# A minibinder against an IclR family transcriptional regulator

The target, an IclR family transcriptional regulator: MTNEKARKPELKVASGDGVPVKPEKDRKFVEALSRGLDVLRAFSQGSVILGNQDIARLTGLPKPTVSRMTYTLTKLGYLSYNPVLEKYQLSSGVLALGYAYVSNLKVRQLAKPYMDEFARQTNMSVGLTCRDRLHMIYVENRLPPEASLLRMDIGLKLPMATTAAGRAYYCAVTDSARKLLDDAMSEKYGPEVWPEKKAGLERAMEDFQQHGFCLSLGEWDRNINTAGVPVRLQDGTIMALTCAAPSYLVSAEKLRESIAHQLAILASDIESLGV

The starting binder, of 75 residues: MSELRKFIEELKGNPKAPKIIESLSDDELEAMLIELNELMFELGDEDSSDPFQYRLLYNYVQYVLEEREERRERQ

This is the structural model for those sequences.
């Protein structure tokens, strides 16, 4: 069955039999919960303190809706209110949830010494990322001994379409999950921008099929070259292992011909640890 | 754009940025930290690499200041 027509005027995803499918309304989906979580996500976009007007602009939600969400989230301990500024910030309830996730992520501890050795050998930063909607978030990063300018803080977000980490994740998911990602990115970027992003993802799919790694060569930041390889955990979770360097230190050729292959070996070694 | 912001823009992706940062006085570096912090907290396109680039510069400036402080304490 197909979905709400008033929200999405565009693309229809074909069913497995080739017939266009209009998305059906998902009766299990709780809109109020979704909106509340969108409000929390507004604080992950750089600004640490936001008023209801700021949040409405960032989320696209009506101001009265935002006001009810911020009130509720404050009462629940996920936001705190500064009455002098009339603005909100994240509260420790969010940290408790995040720590519960990270503390159970065994791959971080097991992979660290292998990642450290890779960084030493290649002089590149190497990180482990997880998917968050249409972004990848660093959960671990190891630096080469000499390059402090390459620090990638845990929690840094990377867009999926244009980064090697995101492309590696995209290549590793099932066809059905990838179609859902395509639909979401098509909606996010719109018809004028999405074709270019999609073409980059398709090139990454070809590279991955042929070589076992994905590249992003100045395609997110023109001064940074990256490679990425998926890491599949035993519970089915897909993460992305990525390495990055300024393009003036590591050329596209060196990355493609040497370092990206070493990254693919590292990913295989990490998976072999039973993560 | 302020003079300091123009200087920061020239450092984004600049291969000479580490040496340039290392040549600045503590006062200049501290002024850069303040400005970079403001740049990182401005609302922007969630896909832009600008906040990432400002964070890289911020981290390196902080690293240089910390190294100078440690060296002074050893001497």
């Amino acid at each position: 069955m197909t979905n709400e027509k008033a929200r999405k005027p565009e693309l229809k995803v074909a069913s497995g039999d080739g017939v266009p499918v209009k998305p059906e309304k998902d009766r299990k989906f709780v809109e109020a919960l979704s909106r509340g979580l969108d409000v929390l996500r507004a604080f992950s976009q750089g600004s640490v303190i936001l008023g209801n007007q700021d949040i409405a602009r960032l989320t696209g939600l009506p101001k009265p809706t935002v006001s009810r969400m911020t009130y509720t989230l404050t009462k629940l301990g996920y936001l705190s209110y500064n009455p002098v500024l009339e603005k909100y910030q994240l509260s420790s309830g969010v940290l408790a949830l995040g720590y519960a996730y990270v503390s159970n992520l065994k791959v971080r501890q097991l992979a660290k010494p292998y990642m450290d050795e890779f960084a030493r050998q290649t002089n590149m930063s190497v990180g482990l990322t997880c998917r968050d909607r249409l972004h990848m978030i660093y959960v671990e990063n190891r630096l080469p001994p000499e390059a402090s300018l390459l620090r990638m803080d845990i929690g840094l977000k990377l867009p999926m379409a244009t980064t090697a980490a995101g492309r590696a994740y995209y290549c590793a998911v099932t066809d059905s999950a990838r179609k859902l990602l395509d639909d979401a990115m098509s909606e996010k970027y719109g018809p004028e921008v999405w074709p270019e992003k999609k073409a980059g993802l398709e090139r990454a799919m070809e590279d991955f099929q042929q070589h076992g790694f994905c590249l992003s060569l100045g395609e997110w930041d023109r001064n940074i070259n990256t490679a990425g390889v998926p890491v599949r955990l035993q519970d089915g979770t897909i993460m992305a292992l990525t390495c990055a360097a300024p393009s003036y230190l590591v050329s596209a050729e060196k990355l493609r011909e040497s370092i990206a292959h070493q990254l693919a070996i590292l990913a295989s070694d990490i998976e072999s640890l039973g993560v | 754009m302020s003079e300091l912001r123009k200087f920061i823009e020239e450092l984004k992706g600049n291969p000479k940025a580490p040496k340039i940062i290392e040549s600045l006085s503590d006062d200049e570096l501290e002024a850069m930290l303040i400005e970079l912090n403001e740049l990182m907290f401005e609302l922007g396109d969630e896909d832009s690499s600008d906040p990432f680039q400002y964070r890289l510069l911020y981290n390196y400036v902080q690293y240089v200041l910390e190294e100078r402080e440690e060296r002074r304490e050893r001497q």

The site on the target combined a loop from Ala147 to Met152, nonpolar side chains such as Leu156 and Trp220, and polar ones including His135, Lys188, Tyr189 and Asp221. The binder laid its fourth helix across this surface, and the preceding loop presented Glu46 and Asp47 to the target's Lys188. Binder Phe41 and Leu43 reached a separate patch around target Val48 and Leu58.

All structures and effects described here are model predictions, untested by experiment. Each trial edited the best design so far, called the parent.

## 1. Glu46Arg

Glu46Arg was modeled and appeared to leave binding essentially unaffected. The binder's glutamate had rested against target His135 and formed a salt bridge with Lys188, whereas arginine made no lasting contact. Tolerance of a charge reversal suggested that this bridge contributed little, perhaps because exposed ion pairs compete with water. The parent was retained.

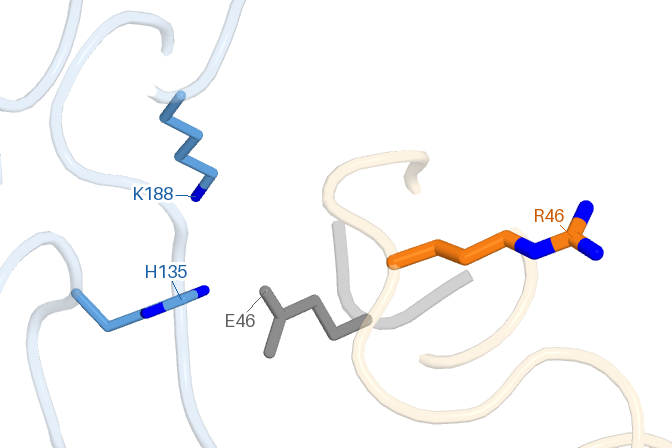
Glu46Arg beside target His135 and Lys188, with the old side chain gray, the new one orange and target residues blue. Here and below, any dashes link polar atoms that lie close in one sampled model; the text counts only contacts that most of the models share.

## 2. Leu56Ile

For predicted binding, Leu56Ile was inconsequential. Both isomers lay against target Leu149 and Leu150 from the binder's fourth helix, so this nonpolar contact seemed indifferent to where the side chain branched. Leucine stayed.

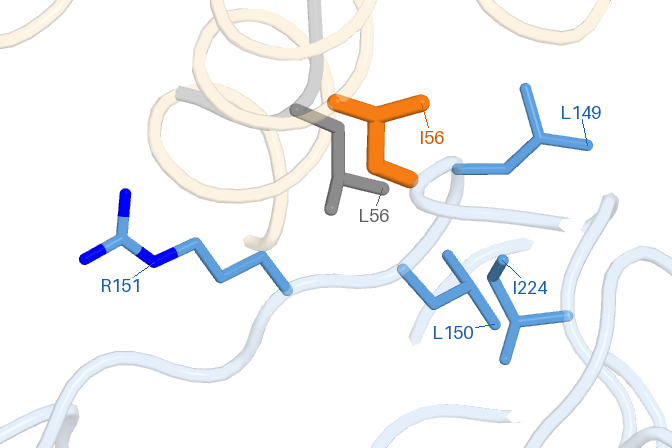
Leu56Ile with target Leu149, Leu150, Arg151 and Ile224.

## 3. Pro15Arg

Pro15Arg rendered the binder neither clearly more nor less potent in the model. Proline, in a binder loop, had leaned on target Tyr248, and arginine did likewise. An aromatic ring can accommodate either a proline ring or the long arm of arginine, which may explain the tie. The edit was not kept.

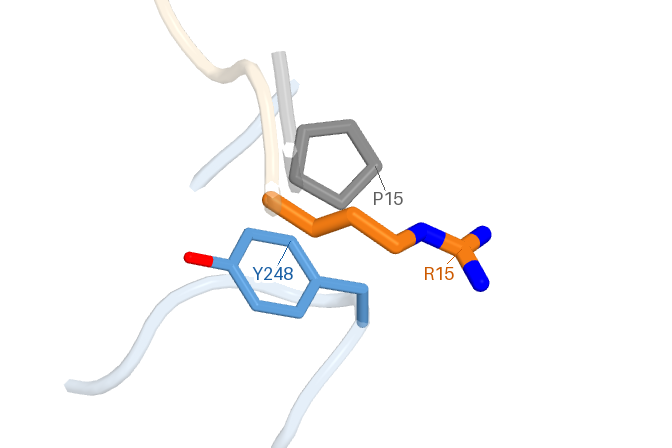
Pro15Arg with target Tyr248.

## 4. Asp47Gly

With Asp47Gly, predicted affinity decreased relative to the parent. This binder loop aspartate had hydrogen-bonded to target His135 and Tyr189, paired with Lys188, touched Pro159 and made a backbone hydrogen bond to Trp220. Glycine only grazed Trp220, and neighboring binder Glu46 lost its contact with His135.

A carboxylate with several partners is harder to spare than a peripheral charge, which probably explained the contrast with position 46. Glycine may also have loosened the loop. Aspartate was retained.

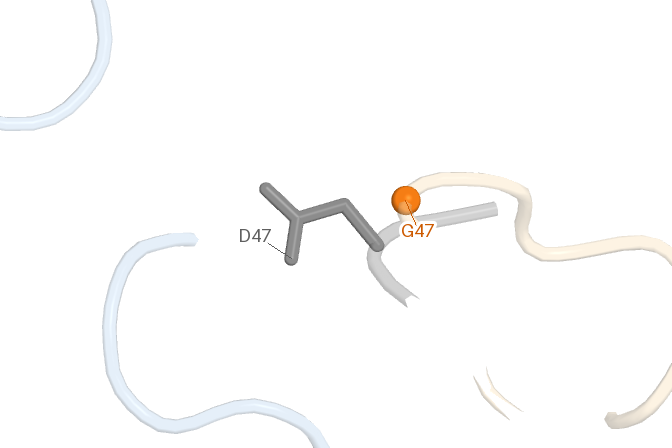
Asp47Gly, with the old binder laid onto the new pose and no target residue near enough to be drawn.

## 5. Leu57Ile

Given Leu57Ile, the target was predicted to find the binder a tighter partner. The leucine, in the fourth helix, had only brushed target Leu149, and isoleucine made no persistent contact. Elsewhere, binder Ser49 gained a hydrogen bond to the backbone of target Trp220. The helix may have settled differently, but local contacts did not explain the gain. This variant became the parent.

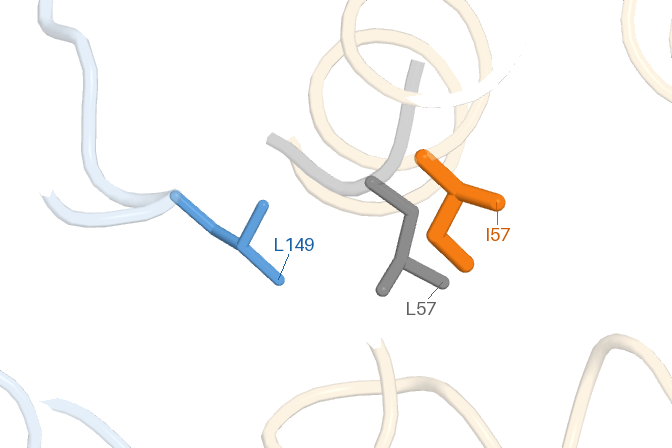
Leu57Ile near target Leu149.

## 6. Ala17Lys and Ser49Arg

Ala17Lys and Ser49Arg, modeled together, appeared to impair binding severely. In the parent, Ala17 of the second helix had skimmed target Leu149, while Ser49 of the fourth nestled against Trp220 and Asp221, hydrogen-bonding to both. The variant could not be placed reliably on the target. Long cationic side chains may have crowded places suited to small ones, although either edit could have been responsible. Both were discarded.

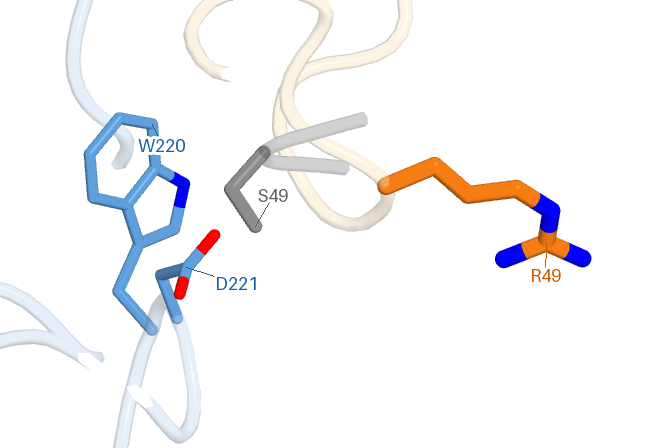
Ser49Arg with target Trp220 and Asp221, the variant laid onto the earlier design's pose.

## 7. Ser49Asn and Leu56Tyr

For predicted binding, the pairing of Ser49Asn with Leu56Tyr was very harmful. Again no dependable binding arrangement emerged. Asparagine might have disturbed serine's hydrogen bonds to target Trp220 and Asp221, or tyrosine might have been too bulky where binder Leu56 now met target Leu150 and Arg151. The trial could not separate these possibilities, and the parent stood.

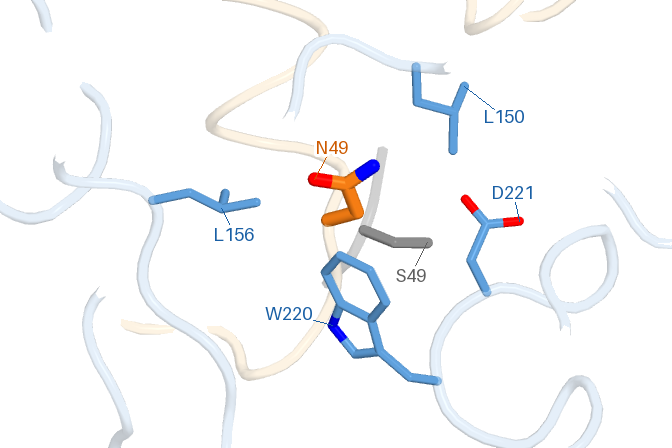
Ser49Asn with target Leu150, Leu156, Trp220 and Asp221.

## 8. Pro18Leu and Leu56Asn

Pro18Leu and Leu56Asn together rendered the binder more potent in the model. In the second helix, Pro18 had touched only target Leu149; leucine reached Ala147 and Ser148 as well, and adjacent binder Ala17 closed in on Leu149. At position 56, asparagine exchanged leucine's contact with target Leu150 for one with Leu149, stayed against Arg151 and hydrogen-bonded to the Leu149 backbone.

Loops often leave backbone groups available to an amide side chain, so the pair plausibly combined wider nonpolar coverage with a directional bond. Neither edit could take sole credit. Both entered the new parent, although binder Ser49 lost its bond to the target's Trp220 backbone.

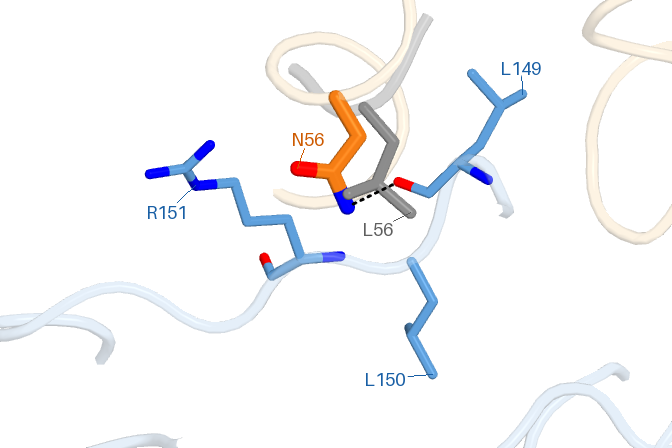
Leu56Asn with target Leu149, Leu150 and Arg151.

## 9. Leu18Ile

With Leu18Ile, predicted affinity roughly matched that of the parent. Isoleucine covered the same target residues, Ala147, Ser148 and Leu149, suggesting that either aliphatic shape suited this loop. Binder Ser49 regained its bond to the target's Trp220 backbone without evident benefit. Leucine was kept.

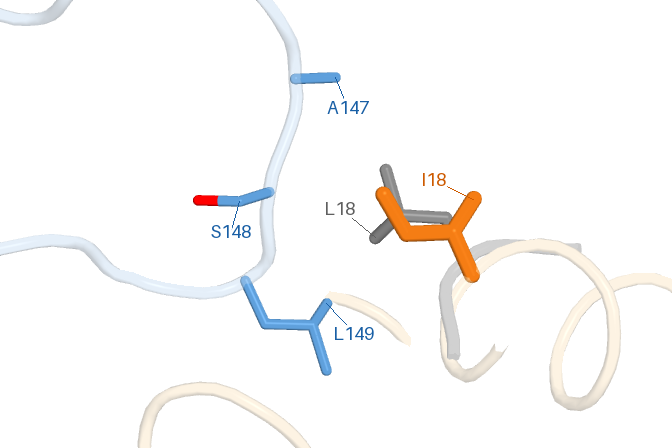
Leu18Ile with target Ala147, Ser148 and Leu149.

## 10. Phe52Asn and Asn56Leu

With Phe52Asn and Asn56Leu introduced, the target was expected to find the binder a much looser partner. Phe52, in the fourth helix, had sat among target Leu150, Arg151, Met152, Leu156 and Trp220; asparagine reached only Leu156. Restoring leucine at position 56 removed the hydrogen bond to the Leu149 backbone, and binder Leu18 withdrew from target Ala147 and Ser148.

Replacing an aromatic ring with a small amide in a largely nonpolar pocket was a likely cause, but the reversion may have contributed. Neither edit was kept.

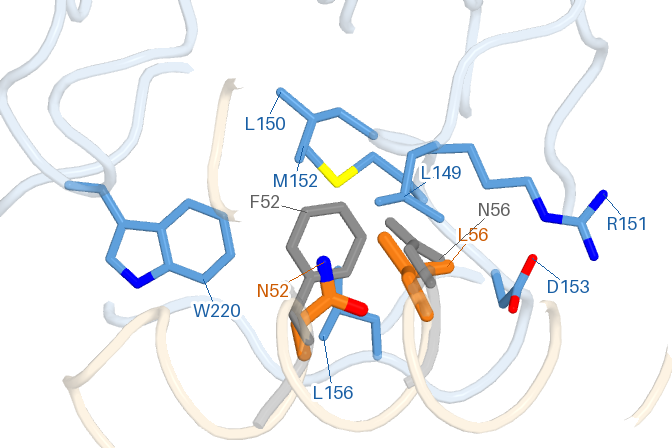
Phe52Asn and Asn56Leu with target Leu149, Leu150, Arg151, Met152, Asp153, Leu156 and Trp220.

## 11. Ala17Leu

Ala17Leu was modeled alone and appeared to impair binding greatly. Alanine had fitted against target Leu149, but leucine held no stable contact, and binder Leu18 lost its hold on Ala147, Ser148 and Leu149. New contacts along the fourth helix did not compensate. The larger side chain probably displaced the second helix from the target loop, a reading also consistent with the earlier Ala17Lys pair. Alanine remained.

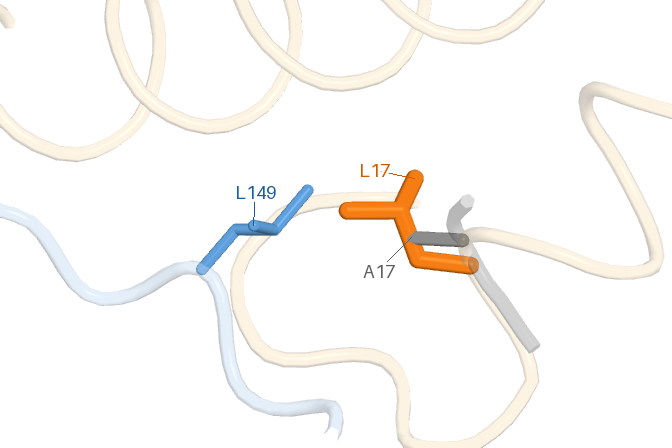
Ala17Leu near target Leu149.

## 12. Leu18Arg and Phe52Arg

For predicted binding, Leu18Arg combined with Phe52Arg was strongly detrimental. The binder's leucine had covered target Ala147 to Leu149, and its phenylalanine had occupied the pocket by Met152 and Trp220. With arginines there, the model gave no trustworthy complex. Burying charge against largely nonpolar surfaces is costly and offered a plausible explanation, though the share of each edit was unknown. The parent was unchanged.

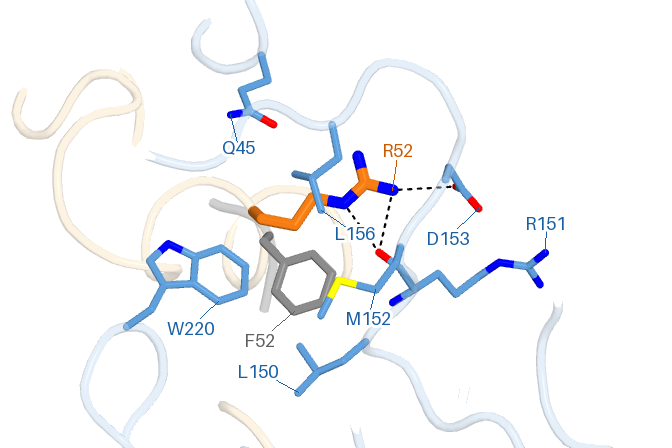
Phe52Arg with target Gln45, Leu150, Arg151, Met152, Asp153, Leu156 and Trp220.

## 13. Gly13Tyr and Ser49Gly

Gly13Tyr with Ser49Gly rendered the binder far less potent in the model. Gly13, in a loop, had lightly touched target Asn223 and Tyr248; tyrosine lay against Arg222 and Asn223 and hydrogen-bonded to Arg222. Glycine at position 49 made a backbone-to-backbone hydrogen bond with target Trp220 but lacked serine's bond to Asp221.

Binder Asp50 also came close to the like-charged Asp221, while binder Phe41 and Leu43 left target Val48 and Leu58, and the Glu46 salt bridge disappeared. Repulsion and a shifted pose may have outweighed the new bonds, with neither edit singled out. Both were dropped.

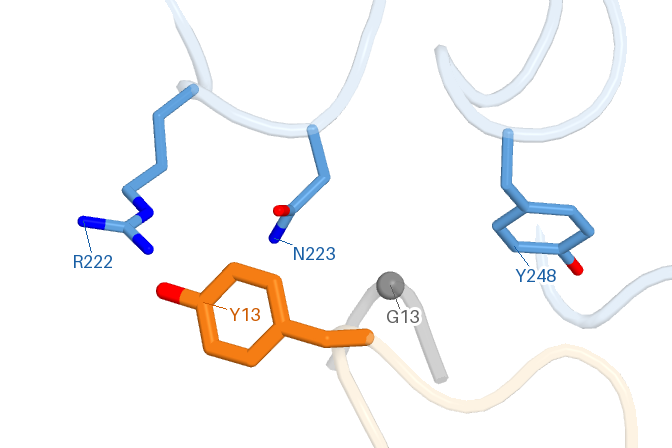
Gly13Tyr with target Arg222, Asn223 and Tyr248.

## 14. Met40Tyr

With Met40Tyr, predicted affinity stayed near that of the parent. Methionine, in the third helix, had just reached target Gly46 and Ser47. Tyrosine rested on Gly46 and hydrogen-bonded to its backbone, while binder Phe41 traded target Val48 for Ser47. A bond at the rim may merely have replaced one to water. The edit was not adopted.

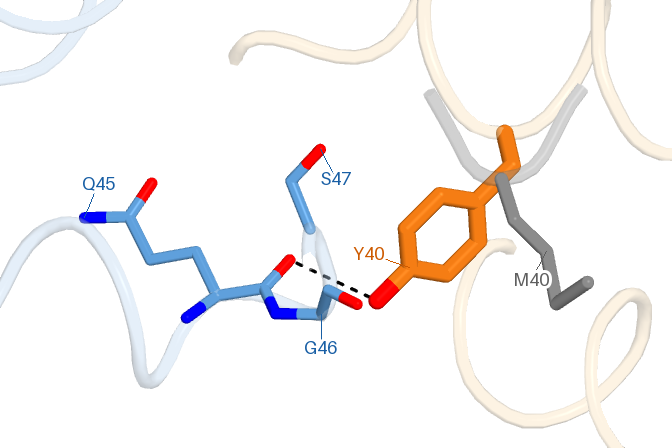
Met40Tyr with target Gln45, Gly46 and Ser47.

## 15. Leu11Gln and Leu43Ile

With Leu11Gln and Leu43Ile in place, the target was predicted to find the binder a largely unchanged partner. Position 11, in the first helix, stayed marginally in touch with target Leu149. In the loop, Ile43 kept leucine's contact with target Leu58 and added Asp54 and Arg57. That wider contact brought no net gain, though opposing effects of the two edits could not be excluded. The parent was retained.

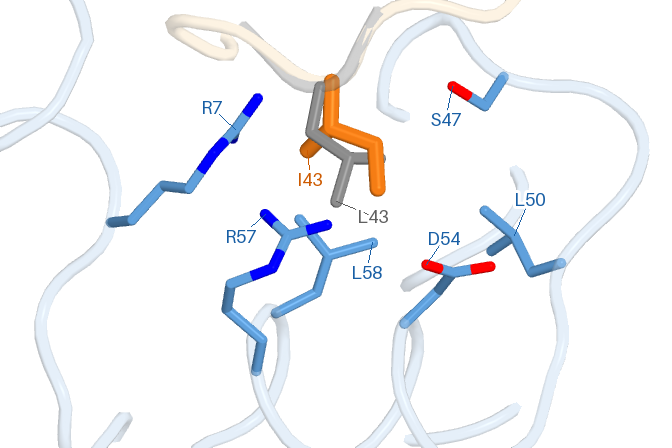
Leu43Ile with target Arg7, Ser47, Leu50, Asp54, Arg57 and Leu58.

## 16. Glu46Gln

Glu46Gln was modeled and appeared to make little difference to binding. Glutamine gave up the salt bridge to target Lys188 and only brushed Gln45 and His135. As with arginine earlier, the result implied that the binder's charge here was dispensable. Glutamate stayed.

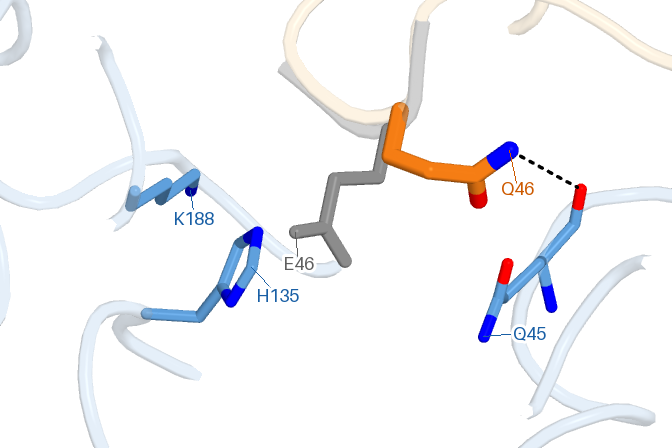
Glu46Gln with target Gln45, His135 and Lys188.

## The resulting design

The best design came from trial 8 and carried Pro18Leu, Leu56Asn and Leu57Ile. It was predicted to bind far better than the starting binder, and its interface was modeled with confidence.

Its sequence: MSELRKFIEELKGNPKALKIIESLSDDELEAMLIELNELMFELGDEDSSDPFQYRNIYNYVQYVLEEREERRERQ

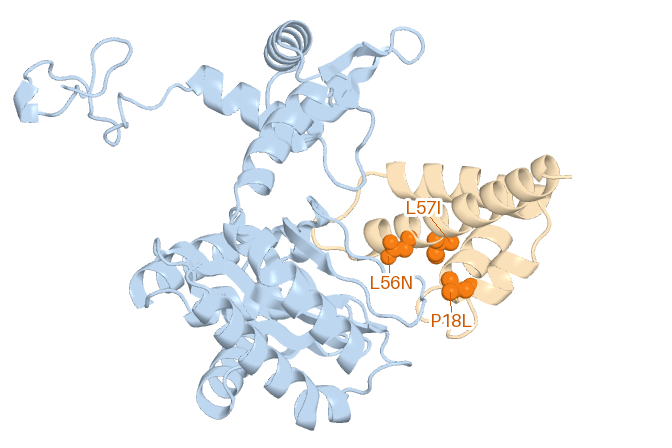
The whole final complex, with the target pale blue, the binder pale orange and side chains that differ from the start as orange spheres.

## What the target wants from a binder

The predictions favored a binder with Asp47 anchored among target His135, Lys188 and Tyr189, and a small residue, Ala17, against target Leu149. Beside it, leucine or isoleucine at position 18 covered target Ala147 to Leu149, while Asn56, adopted together with Leu18, bonded to that loop's backbone. Isoleucine was preferred to leucine at position 57 for reasons that remained unclear.

The models also favored keeping the aromatic Phe52 in the pocket by target Met152, Leu156 and Trp220, and the small, polar Ser49 against target Asp221, although both were changed only in paired edits. Binder Gln53 and Tyr60 supported the interface but were never varied. Positions 15, 40 and 46 tolerated the substitutions tried, as did 11 and 43 together.

The changes to avoid, on these predictions, were removing the carboxylate at position 47 and enlarging position 17. Less certainly, they included polar or charged replacements at 52, arginine at 18, and moving away from serine at 49.